The target was the C-terminal (+)RNA virus helicase domain of TGBp1, the movement and silencing protein of Potato virus X.

Target sequence: ETSFRVPRKVADLIAGCGFDFETNSQEEGHLEITGIFKGPLLGKVIAIDEESETTLSRHGVEFVKPCQVTGLELKVVTIVSAAPIEEIGQSTAFYNAITRSKGLTYVRAGT

Starting antibody Fv, with heavy (HC) and light (LC) chains each numbered sequentially: VH: EVQLVQSGAEVKKPGSSVKVSCKASGGNFSRHGISWVRQAPGQGLEWMGVILLFVEKENYAQKFQGRVTITADESTSTAYMELSSLRSEDTAVYYCARGGLSGYYLDYWGQGTLVTVSS VL: NFMLTQPHSVSESPGKTVTISCTRSSGSIGDDYVQWYQQRPGSAPTTVIYEDSKRPSGVPDRFSGSIDSSSNSASLTISGLKTEDEADYYCQSSPPFKINLVFGGGTKLTVL

Co-folded model of the target and the binder:
């Protein structure tokens, strides 16, 4: 699949996870992957698994699910998962969430 | 090299407001946050709030909510902090400080602006 | 809501090593990164450690930061102490997920 808006750093991550994905976007973008608790949650917060939903709710954090942002273009996205990046890179939820980004992308993943 | 240069010292009366400027040079102003931190005489550092330009978000410490306003002008690479309803305990040195790309630490600090509130 | 507790003062001789502790009152010290700032008398703070243990450019490698999960604390260690290290030192962290910078109370380091 080829995108015209997904930043190059995000496209490279997606392709490295085994999805057939390319971008024609000239934007390099920003991609940062850290542990689930490391740093503030910026932009649109998307939880991609039940455990992360529970964790965010416990801390009073508002979030959405990938289905709630289908088709949107988002300047800043933070994706939250309790699973490590190696596991979430294979999920459709992750793919749908991270491809919403057209600028800054933050992934908060388990270890 | 990143530099933050603040406006000069001010003397204010109780009940008035003060607006301190912080001009950034070097680096990418819009990709970082500018925090404001104050230090009363002989006291420690106290975080007041932050503006994050790219995500267009301001956030304030609870203690200052309602009295502080942090703004920025990207065309001049300048952040501003306005503190209203001043009282004598607001006498302090006010620092601006730039946050890192993820916004959770401060990497460059301004020289500080002394604000004295006296009757 | 949590507090970061530092000793009020520490002292040590030139050439020796000092460790300044920073203990988190609630939640885990690992919930967010810990920073350390140095403030010499009459000067603005400068950053000596960020992201638990990283040094900004220009900060000598005798400054190091560490995390101890068992005591729920962070430490700043300064080896080969020099008189120029005499300053106030502040740790700083945040609650998880939030934009809220919490500073420790500060530690006055005296180099005797």
């Amino acid at each position: 699949e080829t995108s015209f808006r997904v930043p190059r750093k995000v496209a490279d991550l997606i392709a490295g996870c085994g999805f057939d994905f390319e971008t024609n976007s000239q934007e390099e973008g920003h991609l940062e992957i850290t542990g689930i608790f490391k740093g503030p949650l910026l932009g649109k917060v998307i939880a991609i698994d039940e455990e992360s939903e529970t964790t965010l709710s416990r801390h009073g954090v508002e979030f959405v699910k990938p289905c709630q942002v289908t088709g949107l273009e988002l300047k800043v996205v933070t994706i939250v998962s309790a699973a490590p990046i190696e596991e979430i890179g294979q999920s459709t939820a992750f793919y749908n969430a991270i491809t919403r980004s057209k600028g800054l992308t933050y992934v908060r993943a388990g270890t | 090299e990143v530099q933050l240069v603040q406006s000069g010292a001010e003397v204010k009366k109780p009940g008035s407001s003060v607006k301190v400027s912080c001009k950034a040079s070097g680096g990418n102003f819009s990709r970082h946050g500018i925090s404001w931190v104050r230090q009363a005489p002989g006291q420690g550092l106290e975080w007041m709030g932050v503006i994050l330009l790219f995500v267009e978000k301001e956030n304030y410490a609870q203690k200052f909510q309602g009295r502080v306003t942090i703004t920025a002008d990207e065309s001049t690479s300048t952040a501003y902090m306005e503190l209203s309803s001043l009282r004598s305990e607001d006498t302090a040195v006010y620092y601006c400080a730039r946050g890192g790309l993820s916004g959770y630490y401060l990497d460059y600090w301004g020289q500080g602006t002394l604000v004295t509130v006296s009757s | 809501n949590f507090m970061l507790t530092q000793p009020h003062s520490v002292s040590e001789s030139p050439g020796k090593t000092v460790t300044i502790s920073c203990t988190r009152s609630s939640g885990s010290i690992g919930d967010d990164y810990v920073q350390w700032y140095q403030q010499r008398p009459g000067s603005a703070p400068t950053t000596v450690i960020y992201e638990d243990s990283k040094r900004p450019s220009g900060v000598p490698d005798r400054f190091s930061g560490s995390i101890d999960s068992s005591s729920n604390s962070a430490s700043l260690t300064i080896s080969g102490l020099k008189t120029e290290d005499e300053a106030d030192y502040y740790c700083q962290s945040s609650p998880p997920f939030k934009i809220n910078l919490v500073f420790g109370g500060g530690t006055k380091l005296t180099v005797l």

All structures and binding effects described here were predicted, not measured.

## Design 1

LC D32->F in CDR-L1 and LC I99->P in CDR-L3 were together computed to be favorable. The aspartate had hydrogen-bonded to the backbone of target G39, whereas the phenylalanine lay against target F37. Proline preserved the isoleucine's contact with target P40. Added nonpolar contact with this target loop plausibly outweighed the lost hydrogen bonding. Both substitutions were carried forward.

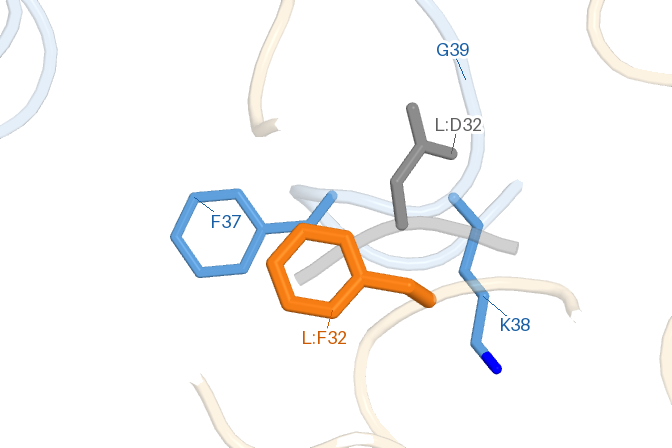
LC D32->F is shown near target F37, K38 and G39, with the old side chain gray, the new one orange and target residues blue. Dashes in these pictures mark polar contacts in a single prediction; the description keeps to bonds found in a majority of the models.

## Design 2

Combining HC R31->Q in CDR-H1 with LC G30->D in CDR-L1 was computed to be neutral, and neither was kept. The arginine had only grazed the target, and glutamine found no stable partner. LC position 30 hydrogen-bonded to target K38 through its backbone, which aspartate could supply just as glycine had.

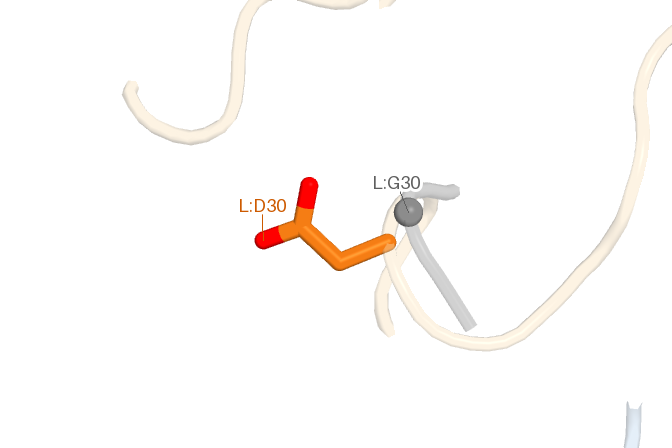
LC G30->D is shown with no target residue near enough to draw.

## Design 3

HC R31->W, HC Y104->W in CDR-H3 and LC D31->L in CDR-L1 were computed to be strongly unfavorable and were discarded. HC W31 reached target L104, HC W104 added target F37 to the tyrosine's contacts, and LC L31 touched F37 as aspartate had. However, LC F32 lost its contact with F37. Crowding around that ring may have been responsible, although no substitution was tested separately.

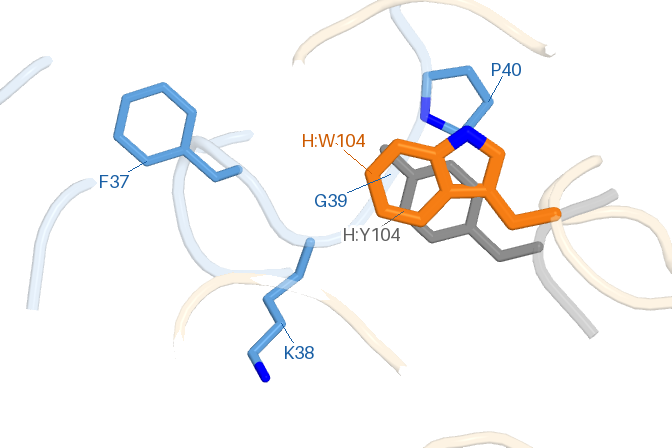
HC Y104->W appears beside target F37, K38, G39 and P40.

## Design 4

On its own, the reversion LC F32->D was computed to be strongly unfavorable. Aspartate made a backbone hydrogen bond to target K38 but gave up the contact with target F37, while HC S102 and Y104 lost touch with target P40. New hydrogen bonds from these HC residues did not compensate. Because LC P99 remained, the comparison isolated the value of phenylalanine, which probably lay in covering F37. LC F32 was retained.

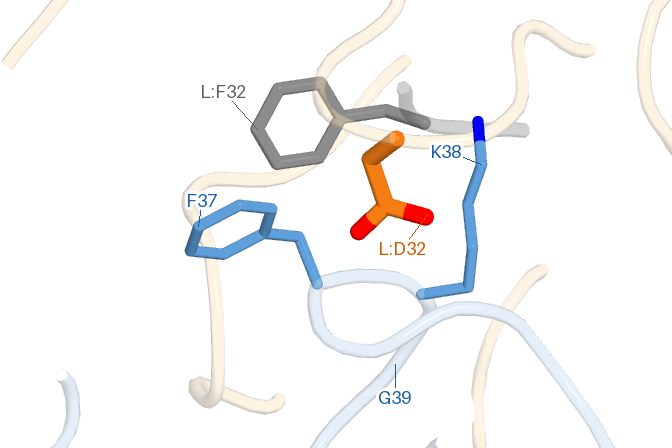
LC F32->D is drawn with target F37, K38 and G39.

## Design 5

The computed effect of HC R31->L, HC L101->H in CDR-H3 and LC P99->F was neutral. HC L31 made no lasting contact, and HC H101 rested against target E32 where leucine had touched target H30. LC F99 met target P40, as isoleucine and proline had, suggesting that this contact accepted several nonpolar shapes. The best design so far was unchanged.

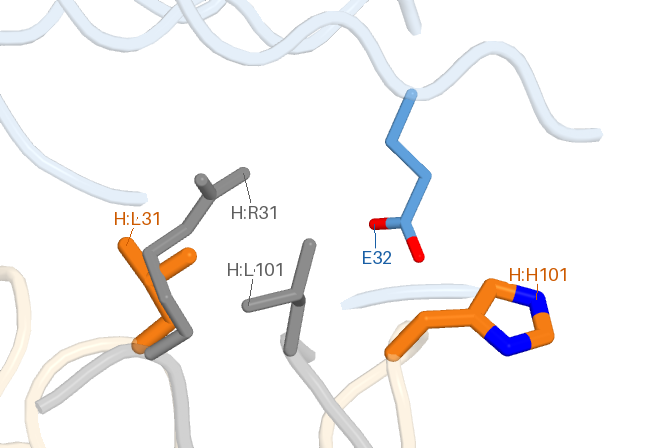
HC L101->H and HC R31->L are shown with target E32, the old binder superimposed on the new pose.

## Design 6

HC F54->Y in CDR-H2, paired with HC Y104->L, was computed to make little difference and was not adopted. HC Y54 kept the contact with target L104 and exchanged target L42 for K75, to which its backbone hydrogen-bonded. The new HC leucine still covered target G39 and P40 but no longer K38. Gains, including a salt bridge from HC R31 to target E27, apparently balanced losses.

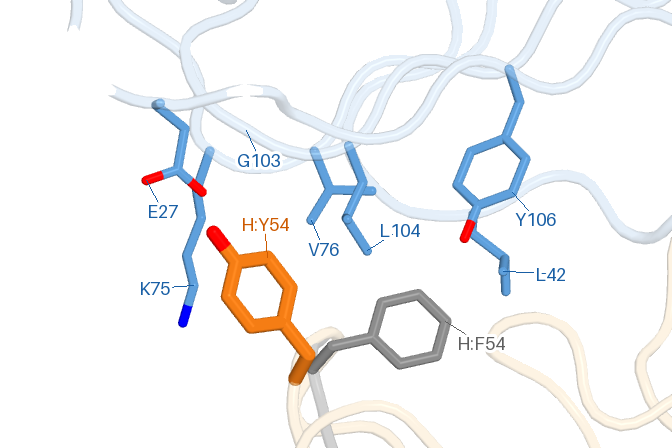
HC F54->Y is shown among target residues including L42, K75, V76 and L104.

## Design 7

LC F97->A in CDR-L3 was computed to be neutral. The ring had occupied a largely hydrophobic patch formed by target I36, F37, L41, T55, L56, H59 and V61. Alanine touched only L41, but preserved the backbone-to-backbone hydrogen bond with it. That bond and new HC contacts may have cushioned the loss, though the contacts did not fully explain such tolerance. Phenylalanine stayed.

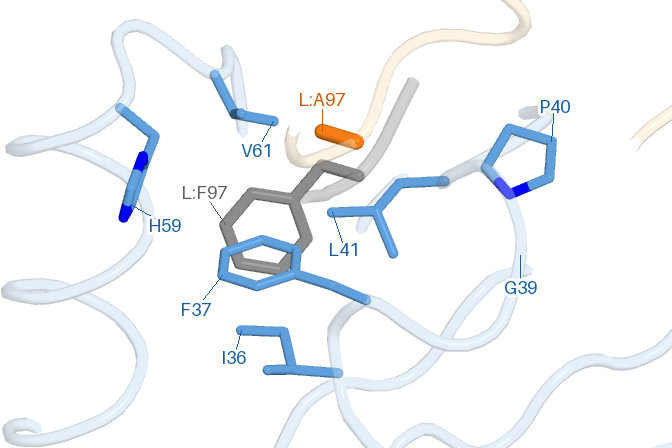
LC F97->A appears with target residues including I36, F37, L41, H59 and V61.

## Design 8

For LC Y33->W in CDR-L1, the computed outcome was essentially unchanged. Both rings lay against target K38, and tryptophan also hydrogen-bonded to its backbone. An added hydrogen bond need not bring a net gain, since both partners must give up bonds to water. Tyrosine remained in the best design so far.

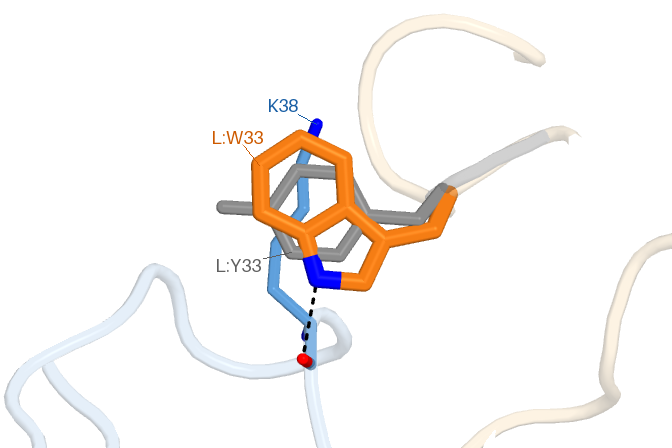
LC Y33->W is drawn beside target K38.

## Design 9

Together, HC F54->M and LC F97->D were computed to be strongly unfavorable and were rejected. The HC ring had touched target L42 and L104, and the LC ring the patch around target L41. The variant could not be placed reliably, so its contacts were unknown. A charge facing that nonpolar patch was a plausible cause, but methionine could also have contributed.

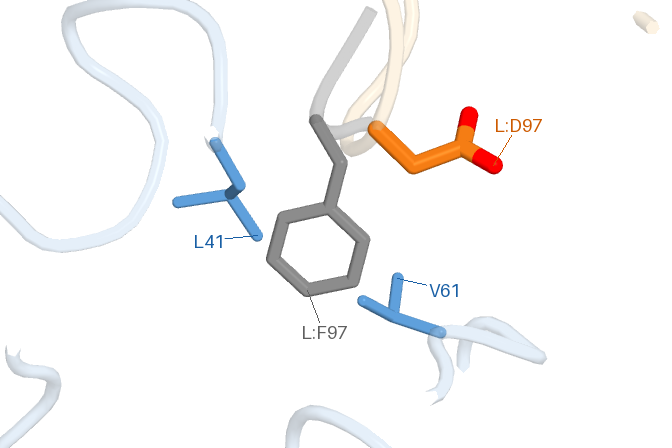
LC F97->D is shown with target L41 and V61, the old binder overlaid on the new pose.

## Design 10

The single substitution LC S94->N in CDR-L3 was computed to be favorable. Serine had lacked a consistent partner, whereas the longer asparagine hydrogen-bonded to the backbone of target F37. LC F32 also gained a backbone hydrogen bond to target K38. The amide probably had the reach and polarity to secure this loop's main chain. This became the best design so far.

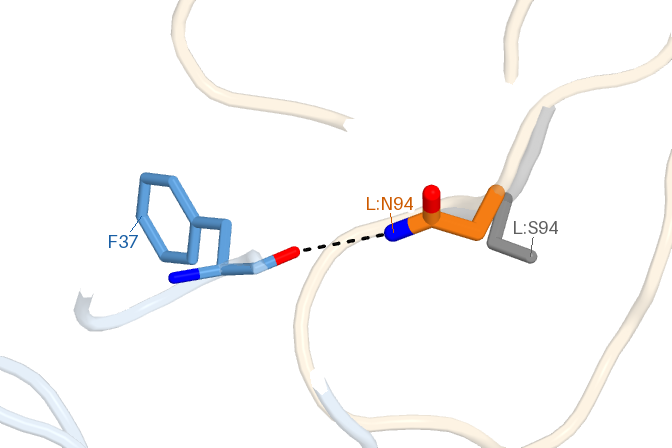
LC S94->N appears next to target F37.

## Design 11

HC S102->Y in CDR-H3, HC Y104->D and LC Y33->S were computed to be highly unfavorable as a set, and none was kept. HC Y102 reached well beyond serine's glancing contacts, hydrogen-bonding to target E32 and touching target T34, Y106 and R108. Yet HC D104 largely withdrew from target K38 through P40, and LC S33 replaced ring contact with a hydrogen bond to the K38 backbone. Covering the loop seemed to matter more than extending across the target's strands.

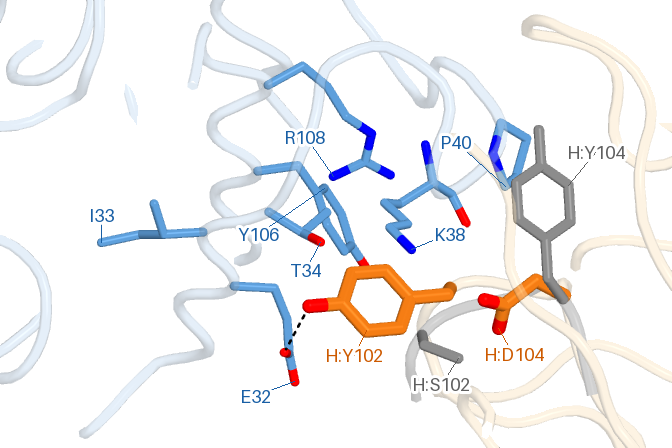
HC S102->Y and HC Y104->D are shown with target residues including E32, K38, P40 and Y106.

## Design 12

A strongly unfavorable result was computed for HC F54->Y, HC Y104->L and LC F32->W, which were set aside. As in design 6, the HC substitutions gained contact with target K75 and lost it with target K38. Tryptophan still touched target F37 and now hydrogen-bonded to its backbone, while LC N94 lost that bond and LC P96 left target F37 and H59. The HC pair's earlier neutrality pointed toward tryptophan's bulk, although that test had preceded LC N94.

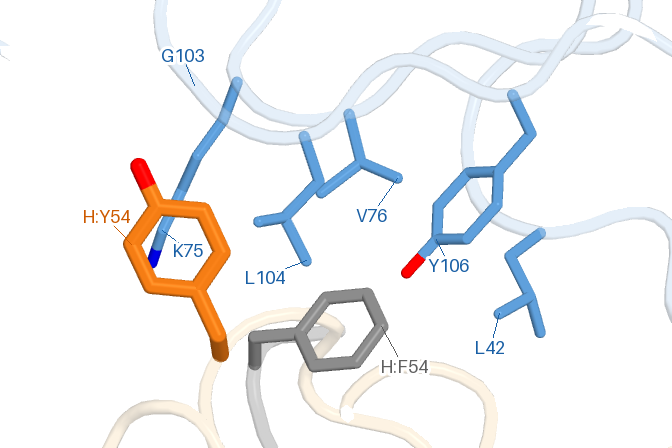
HC F54->Y is drawn near target residues including K75, V76, G103 and L104.

## Design 13

HC G99->A in CDR-H3 with LC F97->E was computed to be markedly unfavorable, and neither was retained. HC position 99 had no stable target contact before or after. Glutamate preserved the backbone bond to target L41 but touched only L41 and V61 within the patch. Since alanine had been tolerated there, the cost of burying a carboxylate was a likelier explanation than loss of the ring. An indirect effect of HC A99 remained possible.

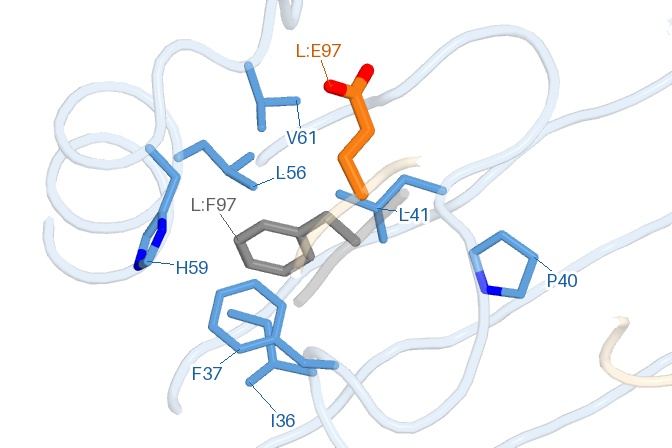
LC F97->E appears among target residues including F37, L41, L56 and V61.

## Design 14

In CDR-H2, HC L52->M and HC V55->F were computed to be slightly unfavorable. Methionine made fuller contact with target L42 than leucine had, and phenylalanine extended beyond target V76 to L42, L104 and Y106. Meanwhile, HC L101 lost target H30. The contacts gave no clear reason for the small decline, and both original residues stayed.

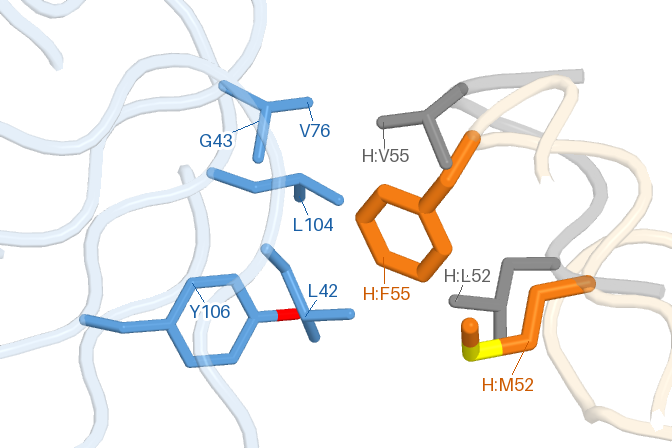
HC V55->F and HC L52->M are shown with target L42, G43, V76, L104 and Y106.

## Design 15

LC N94->W, LC P96->F and LC F97->L, all in CDR-L3, were computed to be strongly unfavorable and were dropped. The original residues had engaged the backbone of target F37 and the neighboring hydrophobic patch. No dependable binding geometry emerged for the variant. Losing the amide and the rigid proline while adding bulk may have distorted CDR-L3, but the individual effects could not be separated.

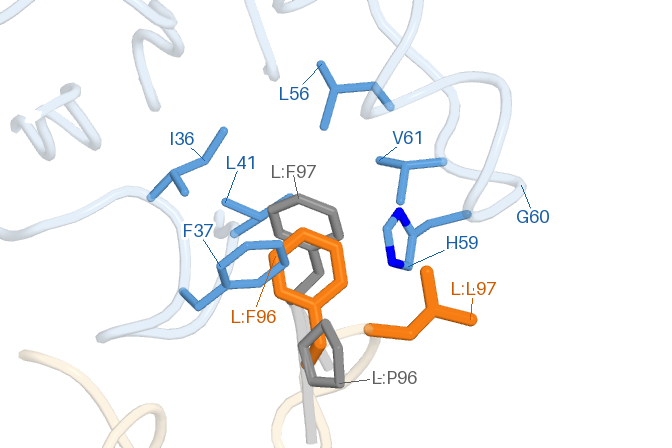
LC F97->L and LC P96->F are drawn with target residues including F37, L41, H59 and V61.

## Design 16

The pair LC N94->I and LC P96->H was computed to be unfavorable. Isoleucine touched target G39 but could not reproduce asparagine's hydrogen bond to target F37. Histidine kept proline's contacts with target F37 and H59, while HC Y104 lost target K38, G39 and P40. A looser fit around the loop was the likely cost, and the best design so far stood.

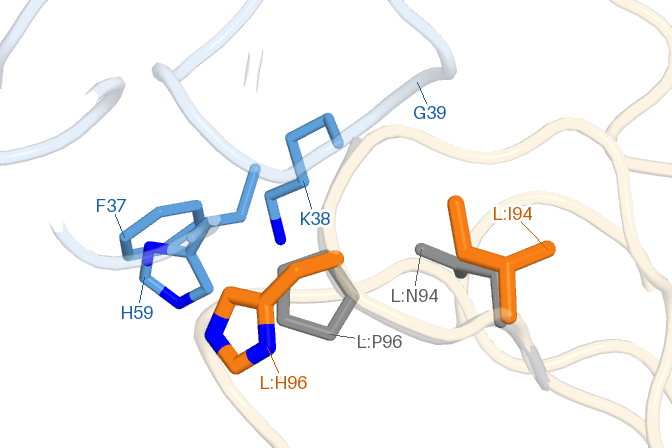
LC P96->H and LC N94->I appear beside target F37, K38, G39 and H59.

## Design 17

HC R31->N, HC L101->R and LC Y33->W were jointly computed to be favorable, and all were carried forward. HC position 31 gave up the hydrogen bond it had by then formed with target H30. HC R101 supplied one instead, while preserving leucine's contact with that histidine. LC W33 again added a bond to the backbone of target K38. Tryptophan alone had been neutral earlier, hinting at a role for the long, polar-tipped arginine, but no design isolated it.

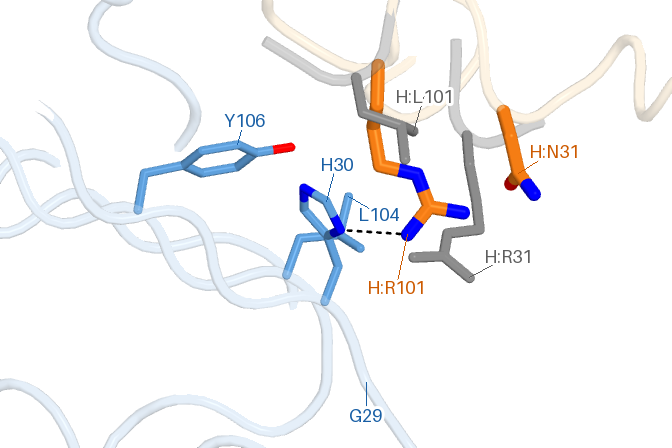
HC L101->R and HC R31->N are shown with target G29, H30, L104 and Y106.

## Design 18

No appreciable change was computed for HC V55->A with LC W33->Y, so neither was adopted. Alanine lost valine's contact with target V76, and tyrosine stayed against target K38 without the hydrogen bond. Either those interactions were minor, or a new salt bridge between HC E56 and target K75 offset their loss.

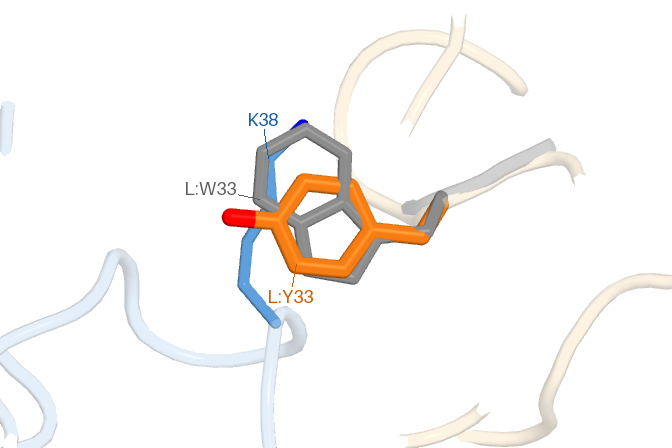
LC W33->Y is drawn next to target K38.

## Design 19

LC F97->K alone was computed to be strongly unfavorable and was rejected. Like glutamate, lysine kept the backbone bond to target L41 and touched only L41 and V61. The salt bridge between LC D52 and target K38 also disappeared. Set beside the tolerated alanine, the results suggested that this patch disfavored charge of either sign.

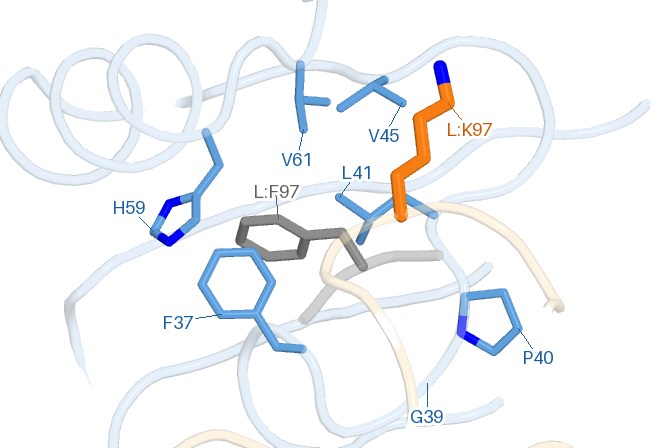
LC F97->K appears with target residues including F37, L41, H59 and V61.

## What the predictions favored

Design 17 was the best overall, computed to be far more favorable than the start. It carried HC R31->N and L101->R, with LC D32->F, Y33->W, S94->N and I99->P.

Final sequence: VH: EVQLVQSGAEVKKPGSSVKVSCKASGGNFSNHGISWVRQAPGQGLEWMGVILLFVEKENYAQKFQGRVTITADESTSTAYMELSSLRSEDTAVYYCARGGRSGYYLDYWGQGTLVTVSS VL: NFMLTQPHSVSESPGKTVTISCTRSSGSIGDFWVQWYQQRPGSAPTTVIYEDSKRPSGVPDRFSGSIDSSSNSASLTISGLKTEDEADYYCQSNPPFKPNLVFGGGTKLTVL

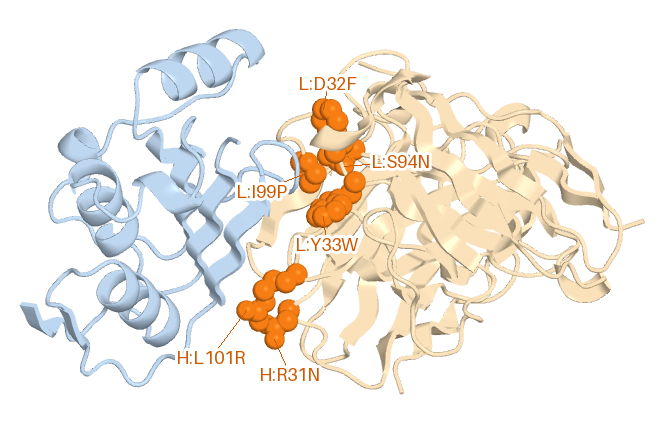
The whole final complex is shown with the target pale blue, the binder pale orange and side chains that differ from the start as orange spheres.

The predictions favored a binder that enclosed the target loop from I36 to L42. The clearest preferences were phenylalanine at LC 32, against target F37, and asparagine at LC 94, bonded to the F37 backbone. Aromatic residues at HC 104 and LC 33 together covered target K38 through P40, while LC D52 paired with K38. LC 97 bonded to the backbone of target L41 and suited a nonpolar side chain, either phenylalanine or alanine. Beyond the loop, the best design placed arginine at HC 101 against target H30, whereas HC 31, 54 and 55 tolerated some variation.

The predictions argued against charge at LC 97 and aspartate at LC 32. Combined substitutions also cautioned against crowding target F37, replacing the LC 94 amide, or removing both rings beside target K38. Extra contacts elsewhere brought no predicted benefit when the fit around this loop was lost.